Interviewer: The target is a DUF3846 domain-containing protein: MAEIIKTDGTRQPVQPANGTDFKLEEMQAIVGGDIELVFLNDTEIMVVNEEGKVHGLKHNPTATRIFKENHPSLSDYIVGDVLVCKEEQIK

The starting binder is a nanobody, numbered sequentially: DVQLVESGGGLVQPGGSLRLSCAASGDRVHLYPYGWYRQAPGKQRELVATITFLGTAKYADSVKGRFTISRDNAKNTVYLQMNSLRPEDTAVYYCNAIRRLGLEDYYDYWGQGTLVTVSS

The two are predicted to dock like this:
């Protein structure tokens, strides 16, 4: 199940408009700009704003926790609203 | 594990053309952004062209209008079409892929390189 994870901590279930895969414009609307793919684990991807840190987007504590659960040795953090989905939902 | 294998290099006269290929194998290789880099003898490796997983290309100024990067995700292959070649294009050309783990953390994957020699 795909989710939008907002900087205020809300987690909103979401489905691709075509029923199978998110299109570029859908992902851009969620993150508020150009996208980047962050590989969380063997099945899941986090879609983030490519320039989120440069543009000073707000820290996303919930997305950062999910990121660190999958990459506990990394010190990075996530900013802006993000999409978490399965890799087959991106083509 | 990700492996990149370049091919298509060779000797060509100035003004000629070559098409380089980068065959990618491994997990999720169709989702990675790719780049072509080159390194001439005694010089630092320099970026030539990049392509996103959605197919958006960018080029170094020195190759704009002469080189074209493209990708075929059905074959997991990235191409560099090189036209109007000049002696200064002589270099070993490397394919690069990026697997991003975070906003600032990523793996680089590199091929072994393919030599392009442009001489009269």
């Amino acid at each position: 199940m795909a989710e939008i994870i907002k900087t205020d901590g809300t987690r909103q279930p979401v489905q691709p408009a075509n029923g199978t895969d998110f299109k570029l414009e859908e992902m851009q609307a969620i993150v508020g700009g150009d996208i980047e793919l962050v590989f969380l684990n063997d099945t899941e991807i986090m879609v983030v704003n490519e320039e989120g840190k440069v543009h000073g987007l707000k820290h996303n504590p919930t997305a950062t926790r999910i990121f660190k659960e999958n990459h506990p040795s990394l010190s990075d953090y996530i900013v802006g609203d993000v999409l978490v989905c399965k890799e087959e939902q991106i083509k | 594990d990700v492996q990149l294998v370049e091919s298509g290099g060779g000797l060509v006269q100035p003004g000629g053309s070559l098409r380089l290929s980068c065959a990618a194998s491994g997990d999720r290789v169709h989702l990675y952004p790719y780049g072509w880099y080159r390194q001439a003898p005694g010089k630092q490796r320099e970026l030539v062209a990049t392509i996103t997983f959605l197919g958006t290309a960018k080029y170094a100024d020195s190759v704009k209008g002469r080189f074209t990067i493209s990708r075929d995700n059905a074959k997991n292959t990235v191409y560099l079409q090189m036209n109007s070649l000049r002696p200064e294009d002589t270099a070993v050309y490397y394919c690069n892929a990026i697997r991003r783990l975070g906003l600032e953390d990523y793996y680089d994957y590199w091929g072994q390189g393919t030599l392009v020699t442009v001489s009269s």

Designer: All structures and outcomes here are computed predictions about the binding interface, not measurements.

Interviewer: Taking the starting nanobody as the reference, what do L31I, L101I and G102D do?

Designer: Binder Leu31 rests against target Leu37, Phe39 and Ile90, Leu101 meets target His71 and Leu74, and Gly102 grazes target Val38, Phe67 and Asp76. Computed binding goes down sharply. No reliable pose emerges, so the responsible change is unclear.

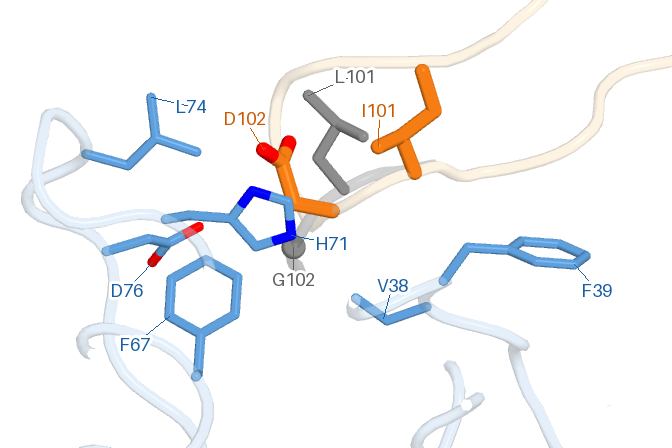
L101I and G102D near target Val38, Phe67, His71, Leu74 and Asp76, with old side chains gray, new ones orange and target residues blue. In every panel, a dashed line is a polar contact in that particular model; the text goes by what most predictions agree on, which may be fewer bonds.

Interviewer: What about Y32E, F53V and L54V?

Designer: On the target, Tyr32 touches Phe39, Phe53 covers Ile35, Leu37 and Ile90, and Leu54 meets Leu24. The modelled interface deteriorates. The pose is uncertain, but smaller or charged side chains may cover these greasy residues poorly.

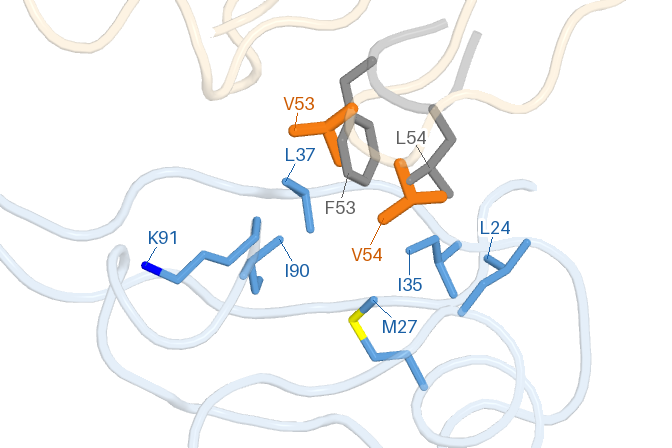
F53V and L54V near target Leu24, Ile35, Leu37 and Ile90.

Interviewer: And R28H, L103I and E104D?

Designer: Arg28 lies against target Phe39, hydrogen-bonds to the Asn41 and Asp42 backbone, and salt-bridges Glu87. Leu103 contacts target Val48, Lys53 and Ile78, Glu104 salt-bridges that lysine, and both backbones bond to target Asp76. The set is predicted to be tolerated, without gain, so the reference stays. Ile103 keeps its backbone bond, while Asp104 nearly disengages. His28 hydrogen-bonds to target Asp42 and Glu87, and binder Arg99 gains a salt bridge to Asp42, perhaps compensating.

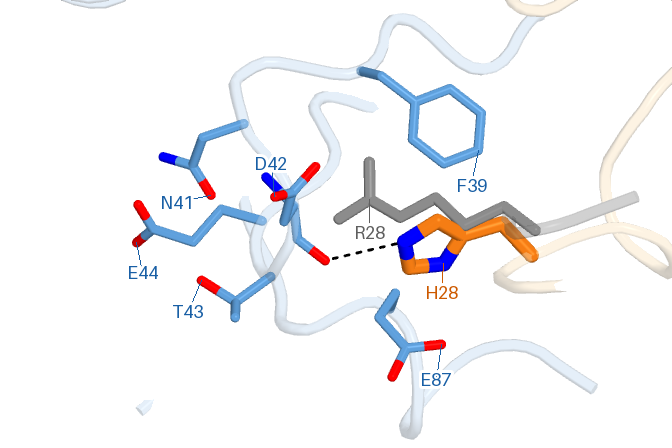
R28H near target Phe39, Asp42 and Glu87.

Interviewer: What does L101S do alone?

Designer: It replaces the CDR3 leucine lying against target His71 and Leu74, and is predicted to destabilize the complex. There is no dependable pose, but serine is probably too small and polar to replace that nonpolar contact.

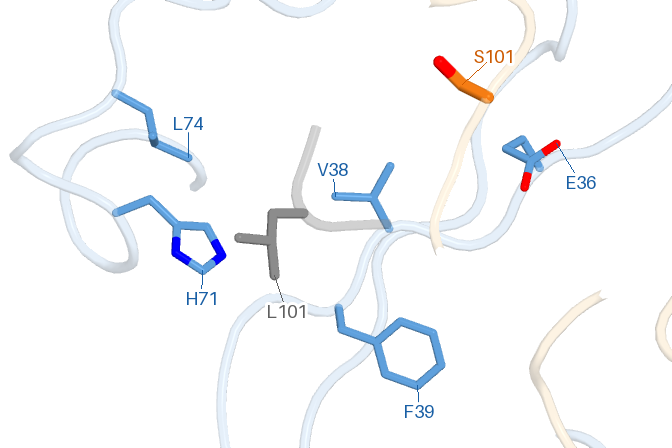
L101S, laid onto the reference pose, near target His71 and Leu74.

Interviewer: How about R28Y, R100Y and L103D?

Designer: Arg28 pairs with target Glu87, and Leu103 touches target Val48 and Ile78. Arg100 contacts target Val38, salt-bridges Glu36 and bonds backbone to backbone with Phe39. This candidate is expected to be a weaker binder. Its placement is unresolved, though removing positive charges and adding a negative one plausibly suits this acidic surface badly.

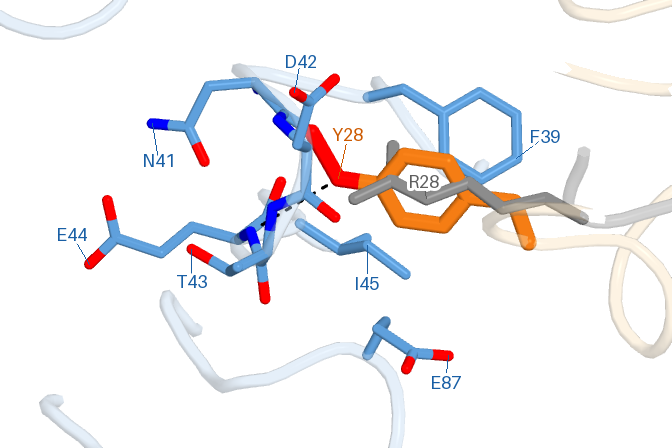
R28Y near target Phe39, Asp42 and Glu87.

Interviewer: What happens with L31G, L101Q and L103I?

Designer: These leucines cover target Leu37 and Phe39, His71 and Leu74, and Val48 and Ile78, respectively. Computed binding goes down, with no trustworthy pose. Ile103 appears in a tolerated candidate, so I suspect lost nonpolar contact at 31 or 101.

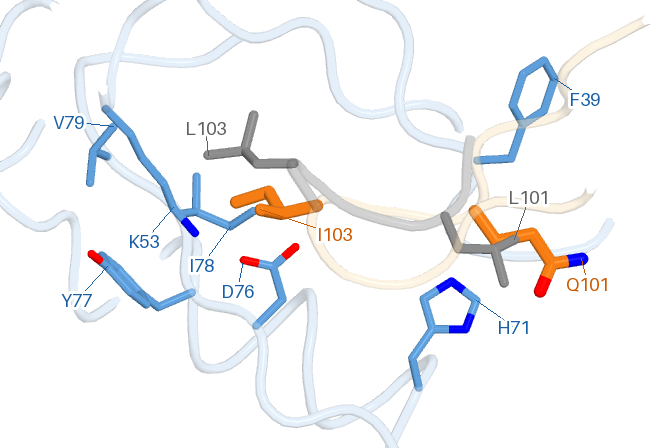
L103I and L101Q, laid onto the reference pose, near target Lys53, His71 and Ile78.

Interviewer: And F53D, L54T and D105M?

Designer: Phe53 and Leu54 in CDR2 cover the target's nonpolar patch around Leu24 and Leu37, while Asp105 touches target Leu74, near the like-charged Asp76. The combination is predicted to be severely damaging. No clear pose results, but burying aspartate against that patch could be costly.

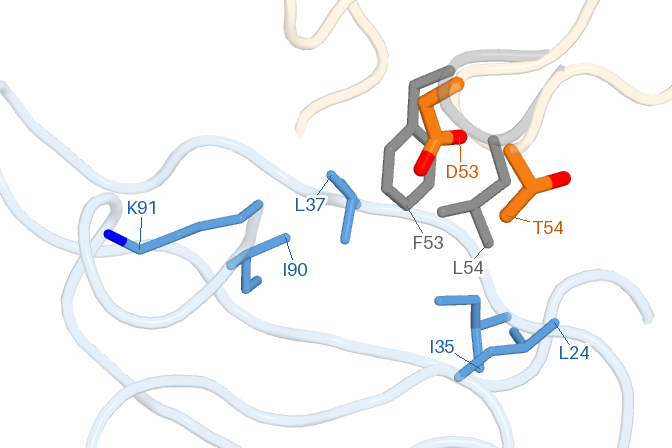
F53D and L54T, laid onto the reference pose, near target Leu24, Ile35, Leu37 and Ile90.

Interviewer: Where do R28N, G102V and E104H lead?

Designer: Arg28 and Glu104 form salt bridges with target Glu87 and Lys53, while Gly102 skims the surface. The modelled interface deteriorates. Without a settled pose, the contacts cannot tell us why.

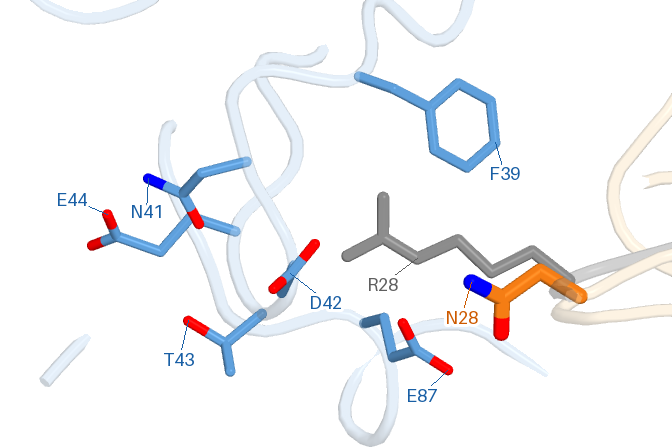
R28N, laid onto the reference pose, near target Asn41, Asp42 and Glu87.

Interviewer: What about L54D, G102K and D105W?

Designer: Leu54 meets target Leu24, Gly102 makes only glancing contact, and Asp105 touches target Leu74. Computed binding stays about level, and the reference stands. The pose shifts, however: Lys102 reaches target Glu50, Asp54 still meets Leu24, and Trp105 finds no stable partner. Binder Arg100 loses its backbone bond to target Phe39 while Leu101 gains one to target Glu36, so gains may offset losses.

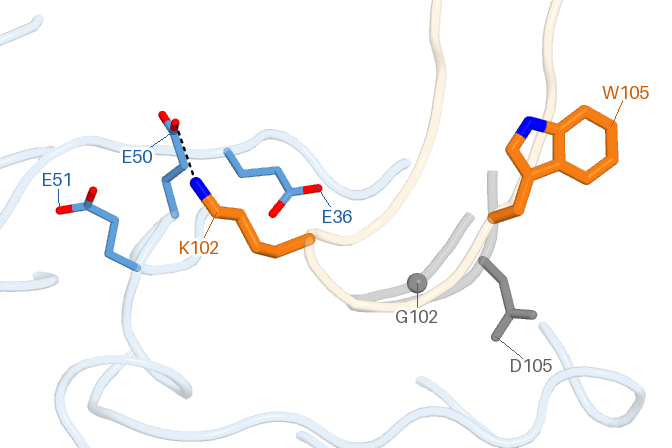
G102K and D105W near target Glu36 and Glu50, with the old binder laid onto the new pose.

Interviewer: And R28L, R100F and E104K?

Designer: The original residues salt-bridge target Glu87, Glu36 and Lys53, respectively. The changes are predicted to be neutral and are not kept. Leu28 still lies against target Phe39, Phe100 and Lys104 retain their backbone bonds, and binder Arg99 pairs with target Asp42. Those original salt bridges therefore seem individually dispensable.

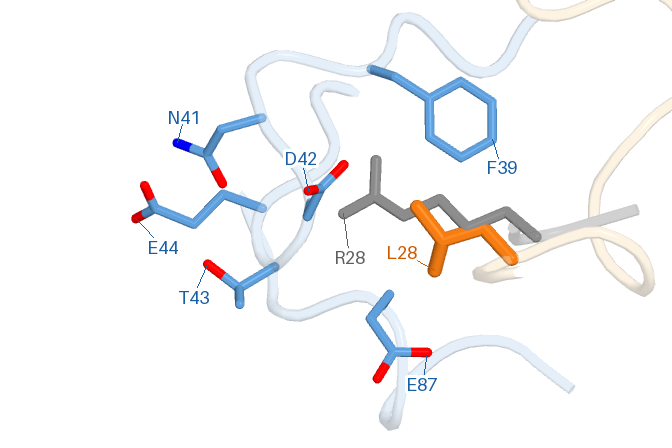
R28L near target Phe39, Asp42 and Glu87.

Interviewer: What does Y32M do?

Designer: Tyr32 in CDR1 leans on target Phe39. The modelled interface is essentially unchanged, so the reference holds. Met32 hardly reaches Phe39, suggesting that the tyrosine's ring contributes little.

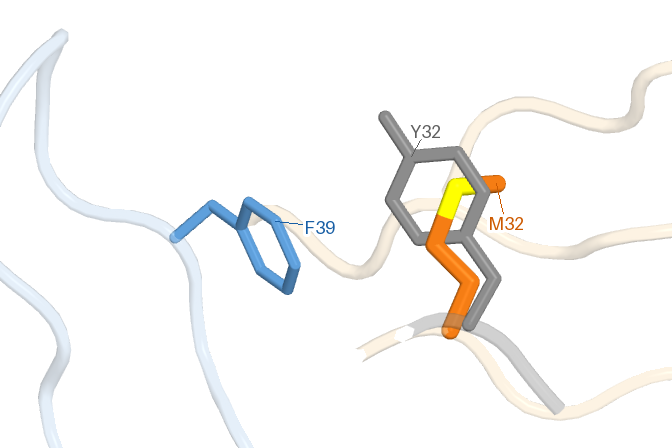
Y32M beside target Phe39.

Interviewer: How do L31R, Y32L and L101P fare?

Designer: Leu31 and Tyr32 share target Phe39, and Leu101 meets target His71 and Leu74. This is expected to be a weaker binder. The pose is unreliable, but arginine brings charge to a greasy patch, and proline may distort CDR3.

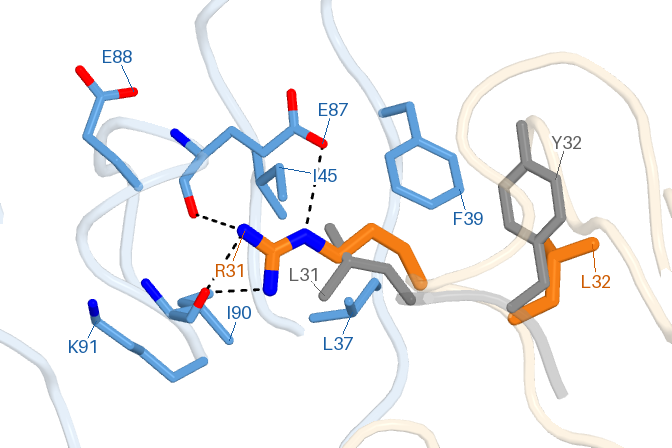
L31R and Y32L near target Leu37, Phe39 and Ile90.

Interviewer: And F53I alone?

Designer: Phe53 spans target Ile35, Leu37 and Ile90. Computed binding goes down, and no convincing pose emerges. Being hydrophobic is evidently not enough; isoleucine's branched shape may fit poorly.

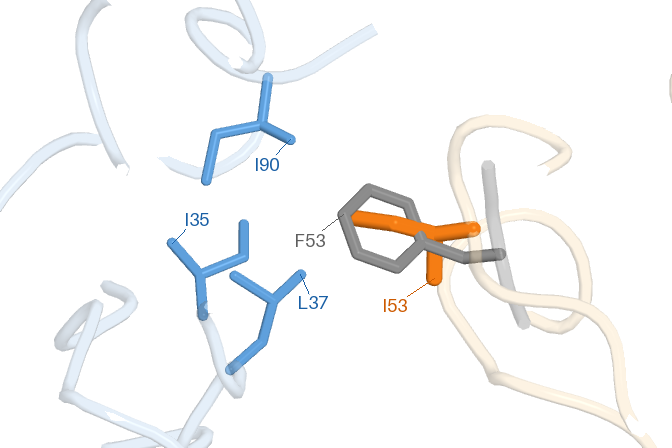
F53I near target Ile35, Leu37 and Ile90.

Interviewer: What about F53M, R100L and L103K?

Designer: Phe53 covers target Leu37, Arg100 pairs with target Glu36, and Leu103 nestles against target Val48, Lys53 and Ile78. The set is predicted to destabilize the complex greatly. The geometry is uncertain, though Lys103 could be repelled by target Lys53.

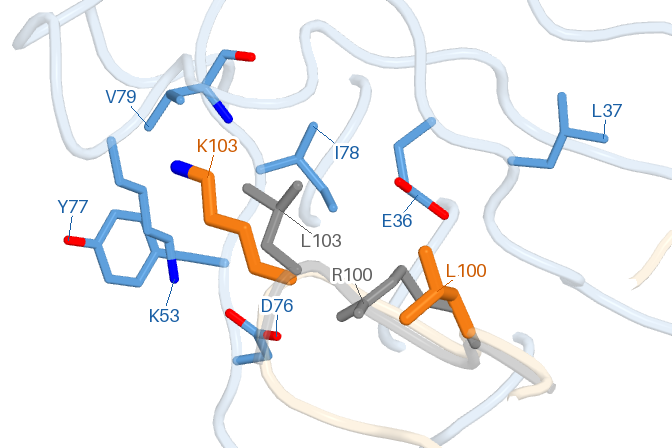
L103K and R100L, laid onto the reference pose, near target Glu36, Lys53 and Ile78.

Interviewer: What happens with E104Y?

Designer: Glu104 pairs with target Lys53 but sits close to the negative Asp76. The change is predicted to be tolerated, no more, and is not kept. Tyr104 lies against both and hydrogen-bonds to target Tyr77, perhaps balancing the lost salt bridge and binder Leu103's lost contact with target Val48.

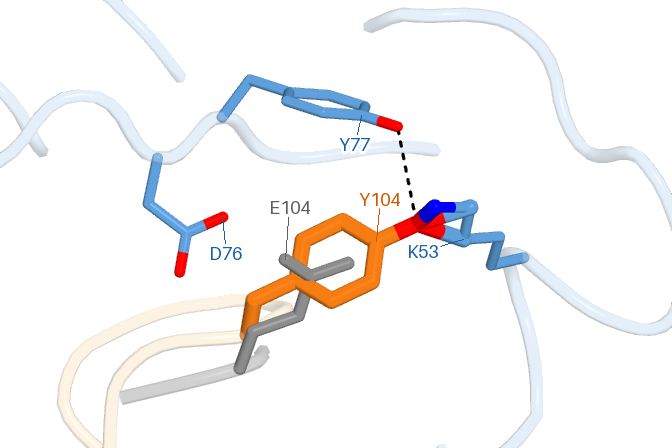
E104Y near target Lys53, Asp76 and Tyr77.

Interviewer: And L54M?

Designer: Leu54 touches only target Leu24. The modelled interface improves, making this the new reference. Met54 keeps that contact and adds target Ile35, probably because its longer, flexible chain reaches farther across the patch.

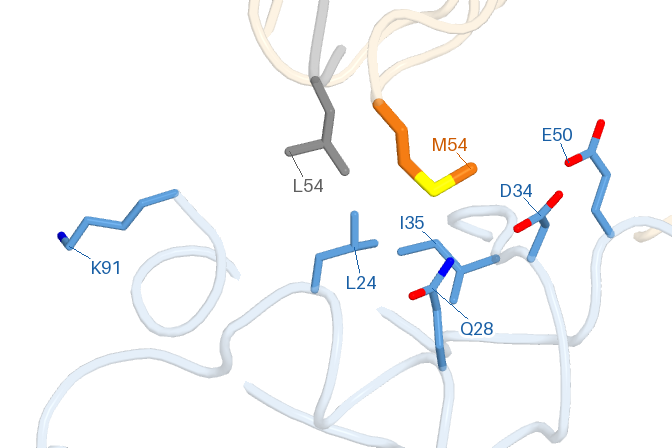
L54M near target Leu24 and Ile35.

Interviewer: On that reference, what do R28S, F53P and D105Y do?

Designer: Arg28 bonds to target Asn41, Asp42 and Glu87, Phe53 covers the patch around target Leu37, and Asp105 sits near target Asp76. Together the changes are predicted to be advantageous, and all carry forward. Ser28 keeps Phe39 contact and hydrogen-bonds to Glu87, Pro53 touches only Leu37, and Met54 loses Ile35. Tyr105 lies along target Leu74, Ser75 and Asp76, bonding to Ser75's backbone. That contact and relief of charge repulsion may outweigh the losses, though no change is isolated.

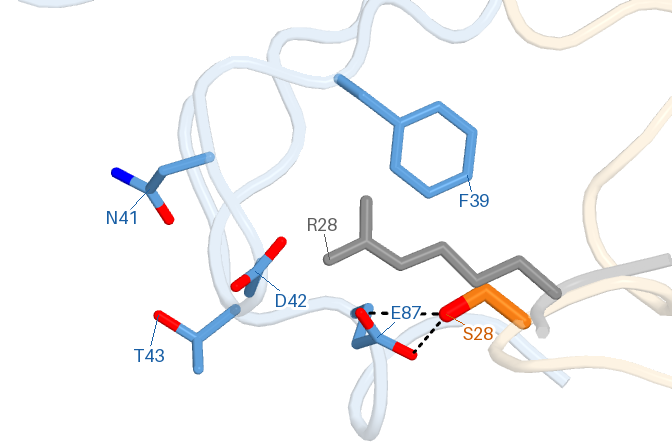
R28S near target Phe39, Asp42 and Glu87.

Interviewer: And S28R, Y32L and T56S?

Designer: Ser28 bonds to target Glu87, Tyr32 touches target Phe39, and Thr56 has no consistent partner. Computed binding goes up substantially, and this becomes the reference. Arg28 regains its bonds to the target's Asn41 and Asp42 backbone, Leu32 keeps Phe39, and Ser56 stays free. Binder Leu103 also recovers target Ile78, lost in the previous candidate. Arginine's reach is a plausible contributor, but the credit cannot be divided.

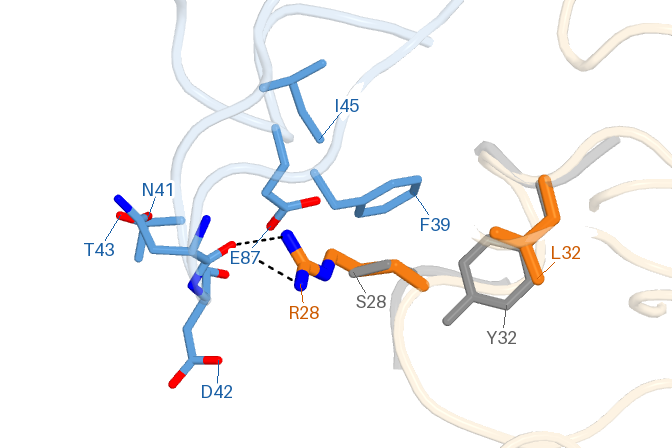
S28R and Y32L near target Phe39, Asn41, Asp42 and Glu87.

Interviewer: Which design is best overall?

Designer: That one, expected to be a far stronger binder than the start. It carries Y32L, F53P, L54M, T56S and D105Y, with Arg28 restored: DVQLVESGGGLVQPGGSLRLSCAASGDRVHLLPYGWYRQAPGKQRELVATITPMGSAKYADSVKGRFTISRDNAKNTVYLQMNSLRPEDTAVYYCNAIRRLGLEYYYDYWGQGTLVTVSS

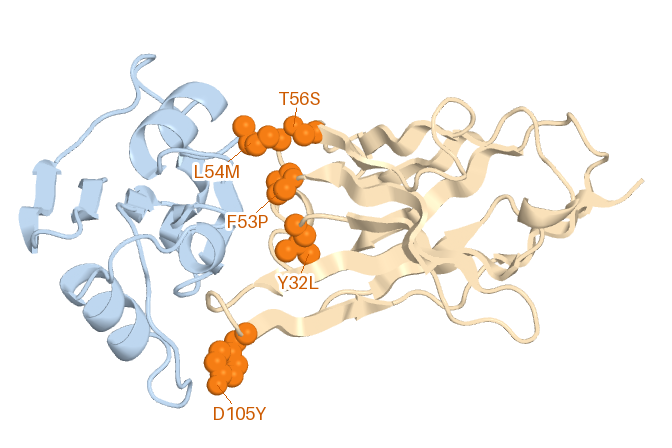
The final complex, with the target pale blue, the binder pale orange and side chains differing from the start as orange spheres.

Interviewer: What does this target want from a binder?

Designer: The predictions favor nonpolar cover for target Leu37 and Phe39, supplied by binder Leu31, Leu32 and Pro53, with methionine at 54 reaching target Leu24 and Met27. In CDR3 they favor leucines at 101 and 103, tyrosine at 105, and backbone bonds from 100 to target Phe39 and from 103 and 104 to target Asp76. Arginine suits the acidic surroundings of 28, although salt bridges appear replaceable.

Avoid serine at 101 and isoleucine at 53, each predicted to be damaging alone. Replacing Leu31 or putting a charge at 53 or 103 also looks risky, though that evidence comes only from combined changes.